User: The target is dihydrodipicolinate reductase from Gemmobacter.

Target sequence: MRIVRHATRPALTALVALLPGAAWAEDRPALSAEAFEALTEGRIMDHFEAGGRYGAEEYLPGRRVIWQDAEGCMTGRWFEAGGLICFVYDGQEGSWCWTYHPDAEGLTARLDGDPAARPILLRPSALPLSCPQESPLS

Starting nanobody: QVQLQESGGGLVQAGGSLRLSCAASGYIFSILMMGWYRQAPGKEREFVAAIFWSGSTRYADSVKGRFTISRDNAKNTVYLQMNSLKPEDTAVYYCAAVSVDDGGVYYWGQGTQVTVSS

This is the structural model for those sequences.
Amino acid sequence: MRIVRHATRPALTALVALLPGAAWAEDRPALSAEAFEALTEGRIMDHFEAGGRYGAEEYLPGRRVIWQDAEGCMTGRWFEAGGLICFVYDGQEGSWCWTYHPDAEGLTARLDGDPAARPILLRPSALPLSCPQESPLS
Amino acid sequence: QVQLQESGGGLVQAGGSLRLSCAASGYIFSILMMGWYRQAPGKEREFVAAIFWSGSTRYADSVKGRFTISRDNAKNTVYLQMNSLKPEDTAVYYCAAVSVDDGGVYYWGQGTQVTVSS
């Protein structure tokens, strides 16, 4: 099963309920498309879910991306729709739309902008993707 | 291309309700999102509500709890139910659609006027 930027539809976990009197830090405001672009372009971001790292995405000029997971690499692009940042990938049906929120170490992504969605954590990667390179022929 | 036709605007007293409709036609198979934006005189166009192909919805904070967006897939039509209207909701309301095949380009309707009197 290929998992592109999303966890498989997991069983619902119980929502974390805060006790009275505890301050709960909510997500920082979601990034605009322009701010997301400025923060990500030229970077590779590792993606983490509750089960650990499951893939990485390289953000290229022109809002293009390369996603790598255990099944290999896919090219795609992103665009803004309804205040969300939406991804589509070549050869795949469907799209995945998110809000992105700065955190202490990178970004927190929320599927469909739902603050109760399981967080996906994005962290800068020091390693290049292991994908097919440009052909050495010109 | 995608064509959008709005209807349902008009004049209503504060506290009242209106239901806007937007029918999509043309090349509709790649539409990811349909939604509503509004523009009051002298202001920039602002997001109001969206419904995505997945069924997920989003709302501007200023309308949460008062406005509901819904979709009838058989008619390729989205609706905006606007309740508890306030004078600050007065604006031209535009239907919008985003298509993935066009790289996320926005398509716009012609707009429908909503006027909320105090």

Advisor: All structures and binding effects described here are computed predictions, not laboratory measurements.

User: What does Phe52→Tyr/Gly103→Met/Val105→Glu do to the nanobody?

Advisor: Phe52 rests on target Ala81, Leu84 and Cys97, Gly103 grazes target Arg77 and Phe79, and Val105 has no lasting contact. The variant outperforms the start in silico and becomes the working design. Tyr52 trades target Cys97 for hydrogen bonds to the backbone of Ala81 and Gly82, while Met103 leans on target Arg77. Either could help, and Glu105 stays free, but no substitution can be credited alone.

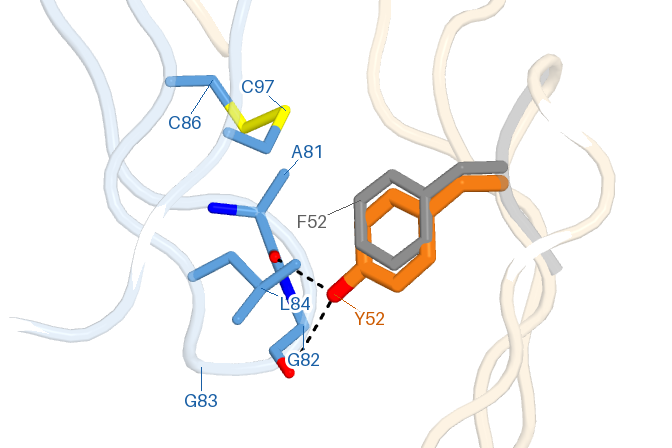
Phe52→Tyr, with the old side chain gray, the new one orange, and target residues including Ala81, Gly82 and Leu84 blue. The close-ups each come from a single predicted structure, whose polar contacts are dashed; only those that persist from model to model count as bonds in the text.

User: And Ser54→Ala?

Advisor: Ser54 only brushes target Asp112. The substitution is predicted to be neutral and is not kept. Ala54 makes no stable contact, and binder Ser56 loses its hydrogen bond to target Asp112, suggesting that bond matters little.

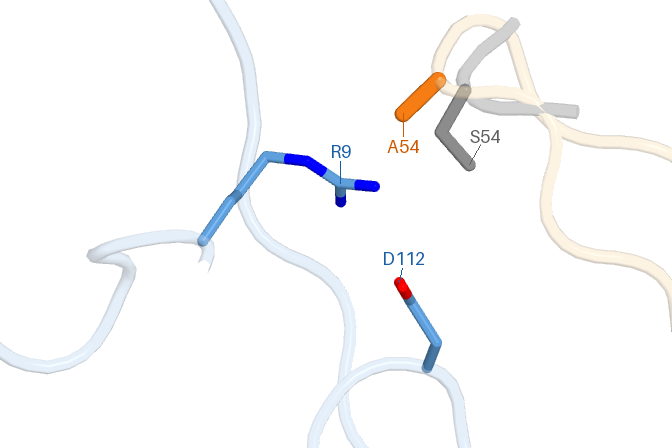
Ser54→Ala with target Arg9 and Asp112.

User: What about Tyr106→Lys?

Advisor: Tyr106 lies against target Glu80 and hydrogen-bonds to it and to the Gly82 backbone. This step is a large predicted loss, so tyrosine stays. The model cannot place the variant reliably. A charge complementary to glutamate apparently cannot replace the ring and its precisely held hydroxyl.

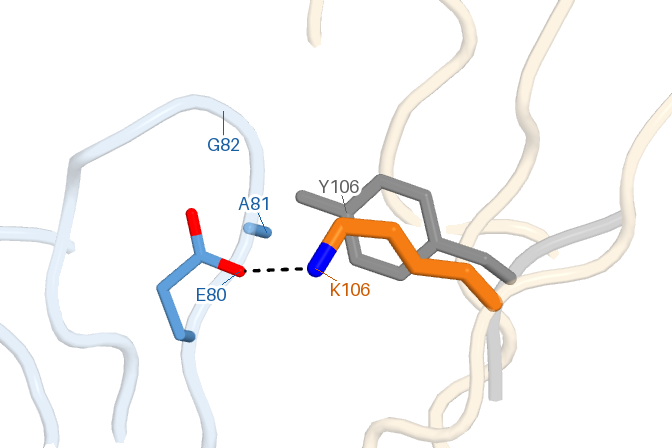
Tyr106→Lys with target Glu80, Ala81 and Gly82.

User: How does Trp53→Ser fare?

Advisor: Trp53 has no steady partner on the target. Replacing it is predicted to improve binding greatly, and Ser53 joins the working design. Serine has no partner either, so contacts do not explain the gain. Removing bulk may let the loop settle better.

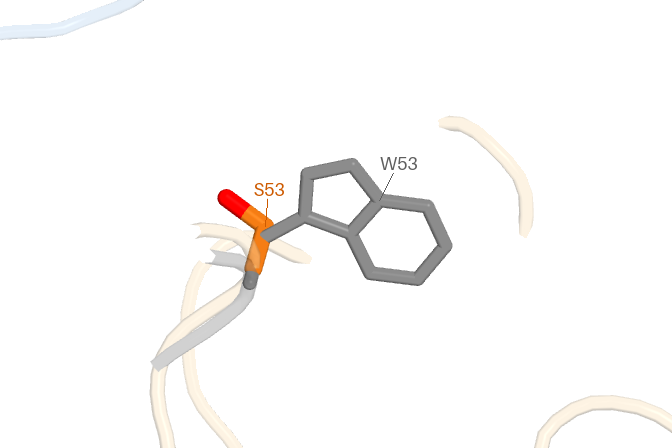
Trp53→Ser, with no target residue near enough to draw.

User: What happens with Ser56→Lys/Val100→Ile/Tyr106→Gln?

Advisor: Ser56 touches and hydrogen-bonds to target Asp112, Val100 meets target Val88, and Tyr106 holds target Glu80 and Gly82. By the model, the variant is far less likely to bind and is dropped. No dependable pose emerges. Losing Tyr106 is a plausible cause, though the other substitutions may contribute.

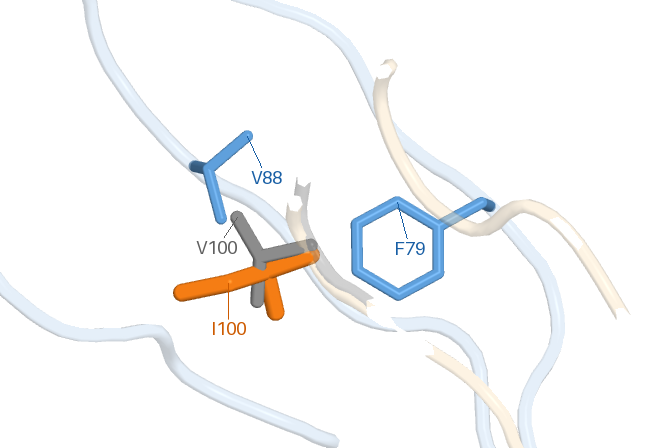
Val100→Ile with target Phe79 and Val88.

User: And Ser54→Asn/Arg58→Asn?

Advisor: Ser54 skims target Asp112, while Arg58 bonds to the target's Gly82 backbone and lies on Leu84. Predicted binding is about unchanged, so the working design stands. Asn58 keeps the backbone bond without the packing, and Asn54 bonds to target Asp112 in place of binder Ser56. These polar arrangements seem interchangeable.

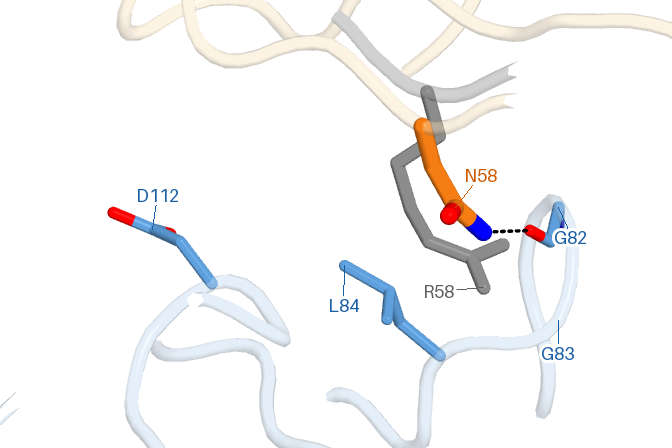
Arg58→Asn with target Gly82, Leu84 and Asp112.

User: What does Leu32→Thr/Gly104→Arg do?

Advisor: Leu32, in CDR1, covers target Phe79, Cys86 and Cys97, and Gly104 grazes target Phe79 and Glu80. The pair underperforms in silico and is set aside. Thr32 keeps target Phe79 and bonds to Ser95 but leaves both cysteines, although binder Tyr52 picks up target Cys97. Arg104 finds no partner. Polarity may suit this hydrophobic patch poorly, or position 104 may need glycine.

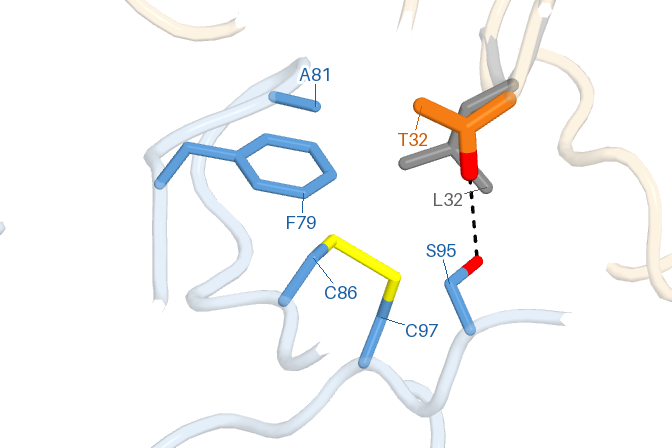
Leu32→Thr with target Phe79, Cys86, Ser95 and Cys97.

User: How about Leu32→Phe/Tyr52→Gly/Gly104→Leu?

Advisor: Leu32 sits on that same patch, Tyr52 engages target Ala81, Gly82 and Leu84, and Gly104 skirts target Phe79 and Glu80. The step is predicted to be strongly deleterious and is discarded. Without a trustworthy pose, the cause is uncertain: glycine could leave a gap at 52, while the larger residues could crowd the interface.

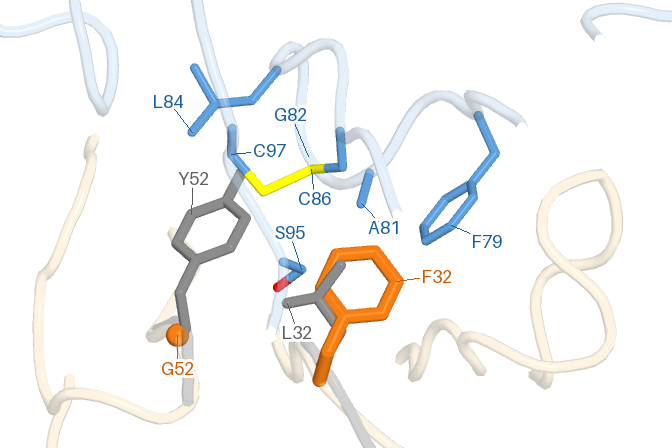
Leu32→Phe/Tyr52→Gly laid onto the earlier design's pose, with target Phe79, Ala81, Leu84 and Cys97.

User: And Leu32→Val/Met103→Asp?

Advisor: Leu32 contacts target Phe79, Cys86 and Cys97, and Met103, in CDR3, rests on target Arg77. The result is a predicted gain, and both substitutions enter the working design. Val32 touches only target Phe79, while Asp103 forms a salt bridge with target Arg77. Charge pairing or the compact hydrophobic residue could be responsible.

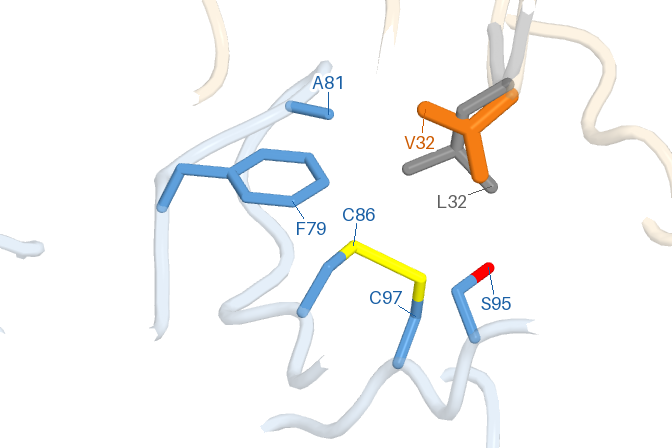
Leu32→Val with target Phe79, Cys86 and Cys97.

User: What comes of Tyr52→Phe/Asp103→Gly?

Advisor: Tyr52 bonds to the target backbone at Ala81 and Gly82, and Asp103 pairs with target Arg77. The variant performs about equally in silico and is not adopted. Phe52 lies against target Ala81, Gly82, Leu84 and Cys97, while Gly103 hardly reaches target Arg77 and Phe79. The ring at 52 probably matters more than its hydroxyl.

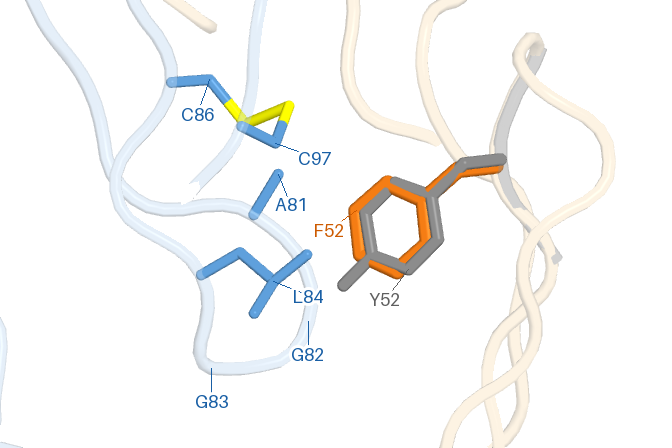
Tyr52→Phe with target Ala81, Gly82, Leu84 and Cys97.

User: What about Ser56→Phe/Tyr106→Val?

Advisor: Ser56 bonds to target Asp112, and Tyr106 to target Glu80 and Gly82. The pair is predicted to impair binding severely, so neither is kept. Phe56 lies on target Asp112 and Asp114 without a hydrogen bond, and Val106 loses steady contact. Valine is probably too short to stand in for tyrosine.

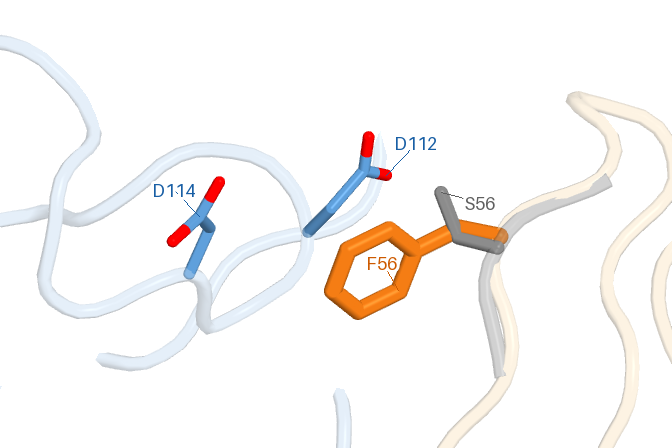
Ser56→Phe with target Asp112 and Asp114.

User: And Ser54→Glu/Gly104→His/Tyr106→Asn?

Advisor: Ser54 lightly touches target Asp112, Gly104 brushes target Phe79 and Glu80, and Tyr106 grips target Glu80 and Gly82. A large predicted loss leaves the working design unchanged. The variant has no reliable placement. The missing tyrosine is again suspect, though bulk at 104 or charge repulsion at 54 could add to it.

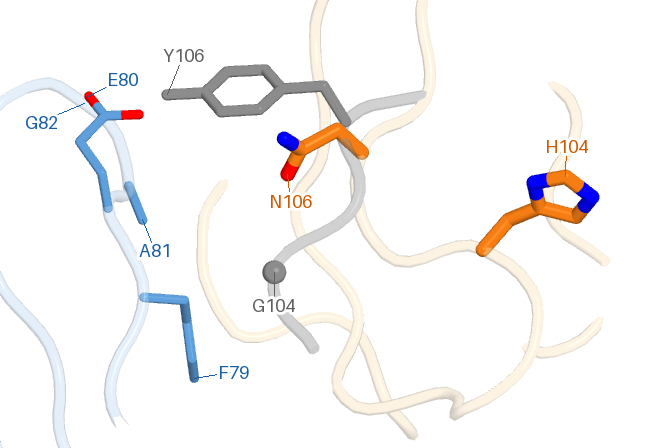
Tyr106→Asn/Gly104→His laid onto the earlier design's pose, with target Phe79, Glu80 and Gly82.

User: What does Asp103→Gly do alone?

Advisor: Asp103 makes the salt bridge to target Arg77. Its replacement is predicted to be neutral, and aspartate stays. Gly103 merely grazes target Arg77 and Phe79, so the bridge seems dispensable. The earlier gain may owe more to Val32 or to removing methionine.

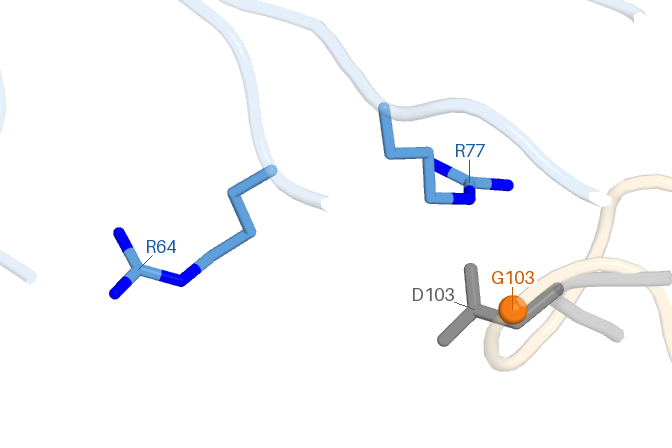
Asp103→Gly with target Arg64 and Arg77.

User: How does Met33→Gly/Tyr52→Leu/Asp103→Ile fare?

Advisor: Met33 rests on target Ala81, Tyr52 engages target Ala81, Gly82 and Leu84, and Asp103 pairs with target Arg77. This variant underperforms badly in silico and is dropped. Its pose is uncertain. Since the salt bridge appears optional, disrupted packing around target Ala81 is the likelier cause.

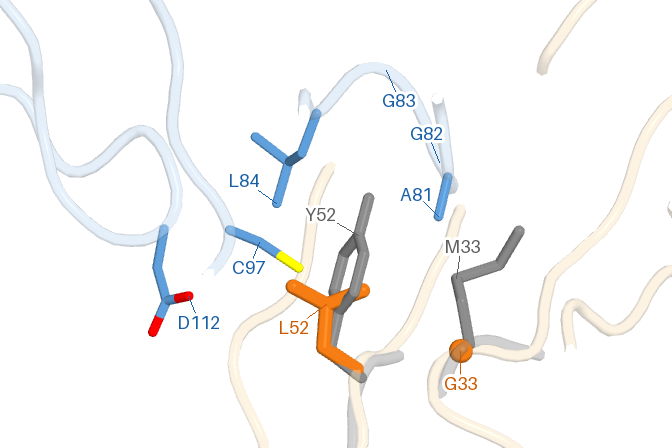
Tyr52→Leu/Met33→Gly with target Ala81, Gly82 and Leu84.

User: And Val32→Ile/Ser56→Thr/Tyr106→Val?

Advisor: Val32 touches target Phe79, Ser56 bonds to target Asp112, and Tyr106 holds target Glu80 and Gly82. By the model, binding is much less likely, so nothing carries forward. Ile32 adds target Cys86 and Thr56 preserves serine's contacts, but Val106 disengages. That points toward position 106 without isolating it.

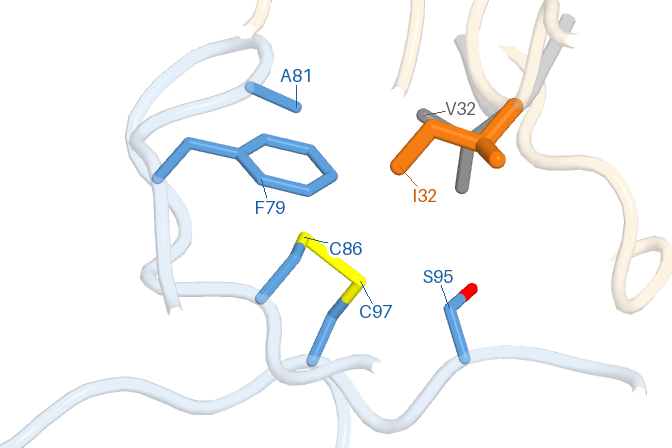
Val32→Ile with target Phe79 and Cys86.

User: What happens with Ser56→Leu/Asp101→Glu/Tyr106→Asn?

Advisor: Ser56 and Tyr106 make those same bonds, and Asp101 just reaches target Arg77. The combination is predicted to be highly deleterious and is not retained. Leu56 touches target Asp112 without a hydrogen bond, Glu101 remains marginal, and Asn106 has no stable partner. A short polar residue apparently cannot span tyrosine's reach either.

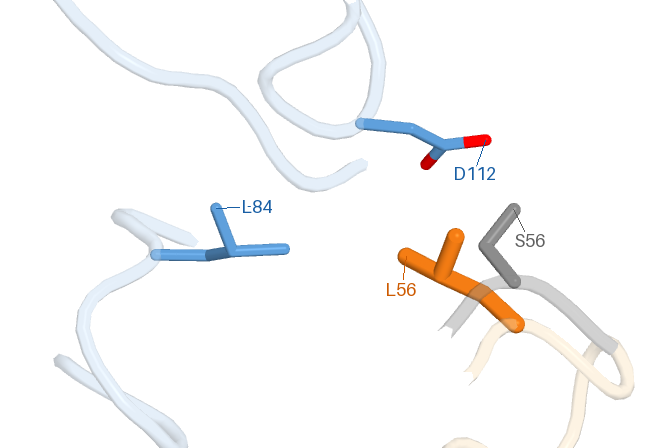
Ser56→Leu with target Leu84 and Asp112.

User: What about Val32→Glu/Gly104→Leu?

Advisor: Val32 sits on target Phe79, and Gly104 skims target Phe79 and Glu80. This step brings a large predicted loss and is discarded. Glu32 keeps target Phe79 and bonds to Ser95, while Leu104 presses on target Arg77 and Phe79. The added contacts may be outweighed by placing a charge on a hydrophobic patch or losing glycine's flexibility.

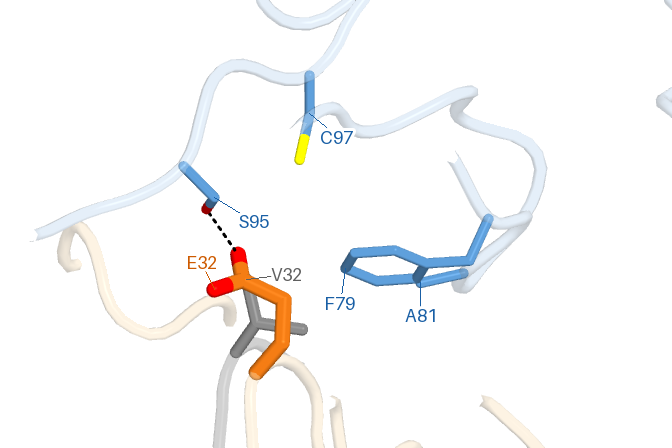
Val32→Glu with target Phe79, Ser95 and Cys97.

User: And Ile28→Thr?

Advisor: Ile28, in CDR1, makes no lasting target contact. Predicted binding hardly moves, so isoleucine remains. Thr28 is equally uninvolved, consistent with a position outside the interface.

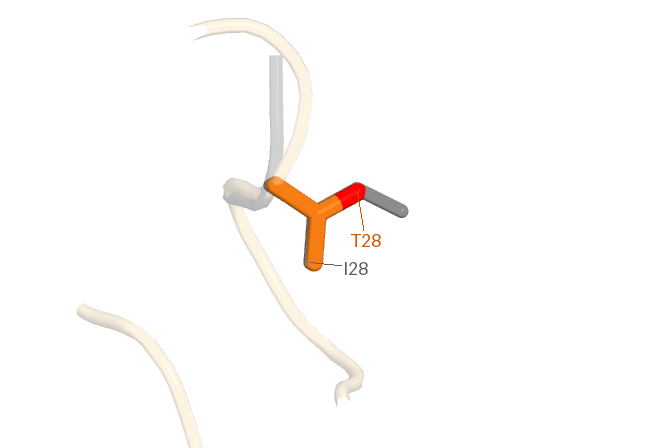
Ile28→Thr, with no target residue near enough to draw.

User: Which design is best overall, and what does this target want?

Advisor: The best carries Leu32→Val/Phe52→Tyr/Trp53→Ser/Gly103→Asp/Val105→Glu. It far outperforms the start in silico, with a confidently predicted interface.

Final sequence: QVQLQESGGGLVQAGGSLRLSCAASGYIFSIVMMGWYRQAPGKEREFVAAIYSSGSTRYADSVKGRFTISRDNAKNTVYLQMNSLKPEDTAVYYCAAVSVDDDGEYYWGQGTQVTVSS

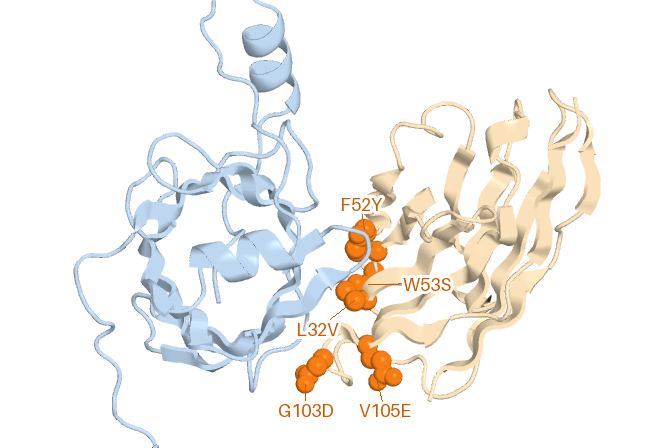
The final complex, with the target pale blue, the binder pale orange, and side chains differing from the start as orange spheres.

The predictions favor a binder that surrounds the target's strands and turn from Phe79 to Leu84. Binder Tyr106 appears central, bonding to target Glu80 and Gly82: every variant lacking it fares far worse, although only lysine is tested alone. Position 52 favors an aromatic ring, either tyrosine or phenylalanine, and position 32 a modest hydrophobic residue such as valine against target Phe79. At 53, serine is strongly favored over tryptophan despite making no steady contact.

Binder Met33, Phe47, Arg58, Val98 and Val100 complete the packing, though none is tested alone. The salt bridge from Asp103 and the hydrogen bond from Ser56 seem optional, and positions 28, 54 and 58 tolerate some change.

Above all, the predictions argue against replacing Tyr106. Less firmly, because the substitutions come in combinations, they disfavor removing the ring at 52, putting polar or charged residues at 32, and replacing Gly104 with anything bulky.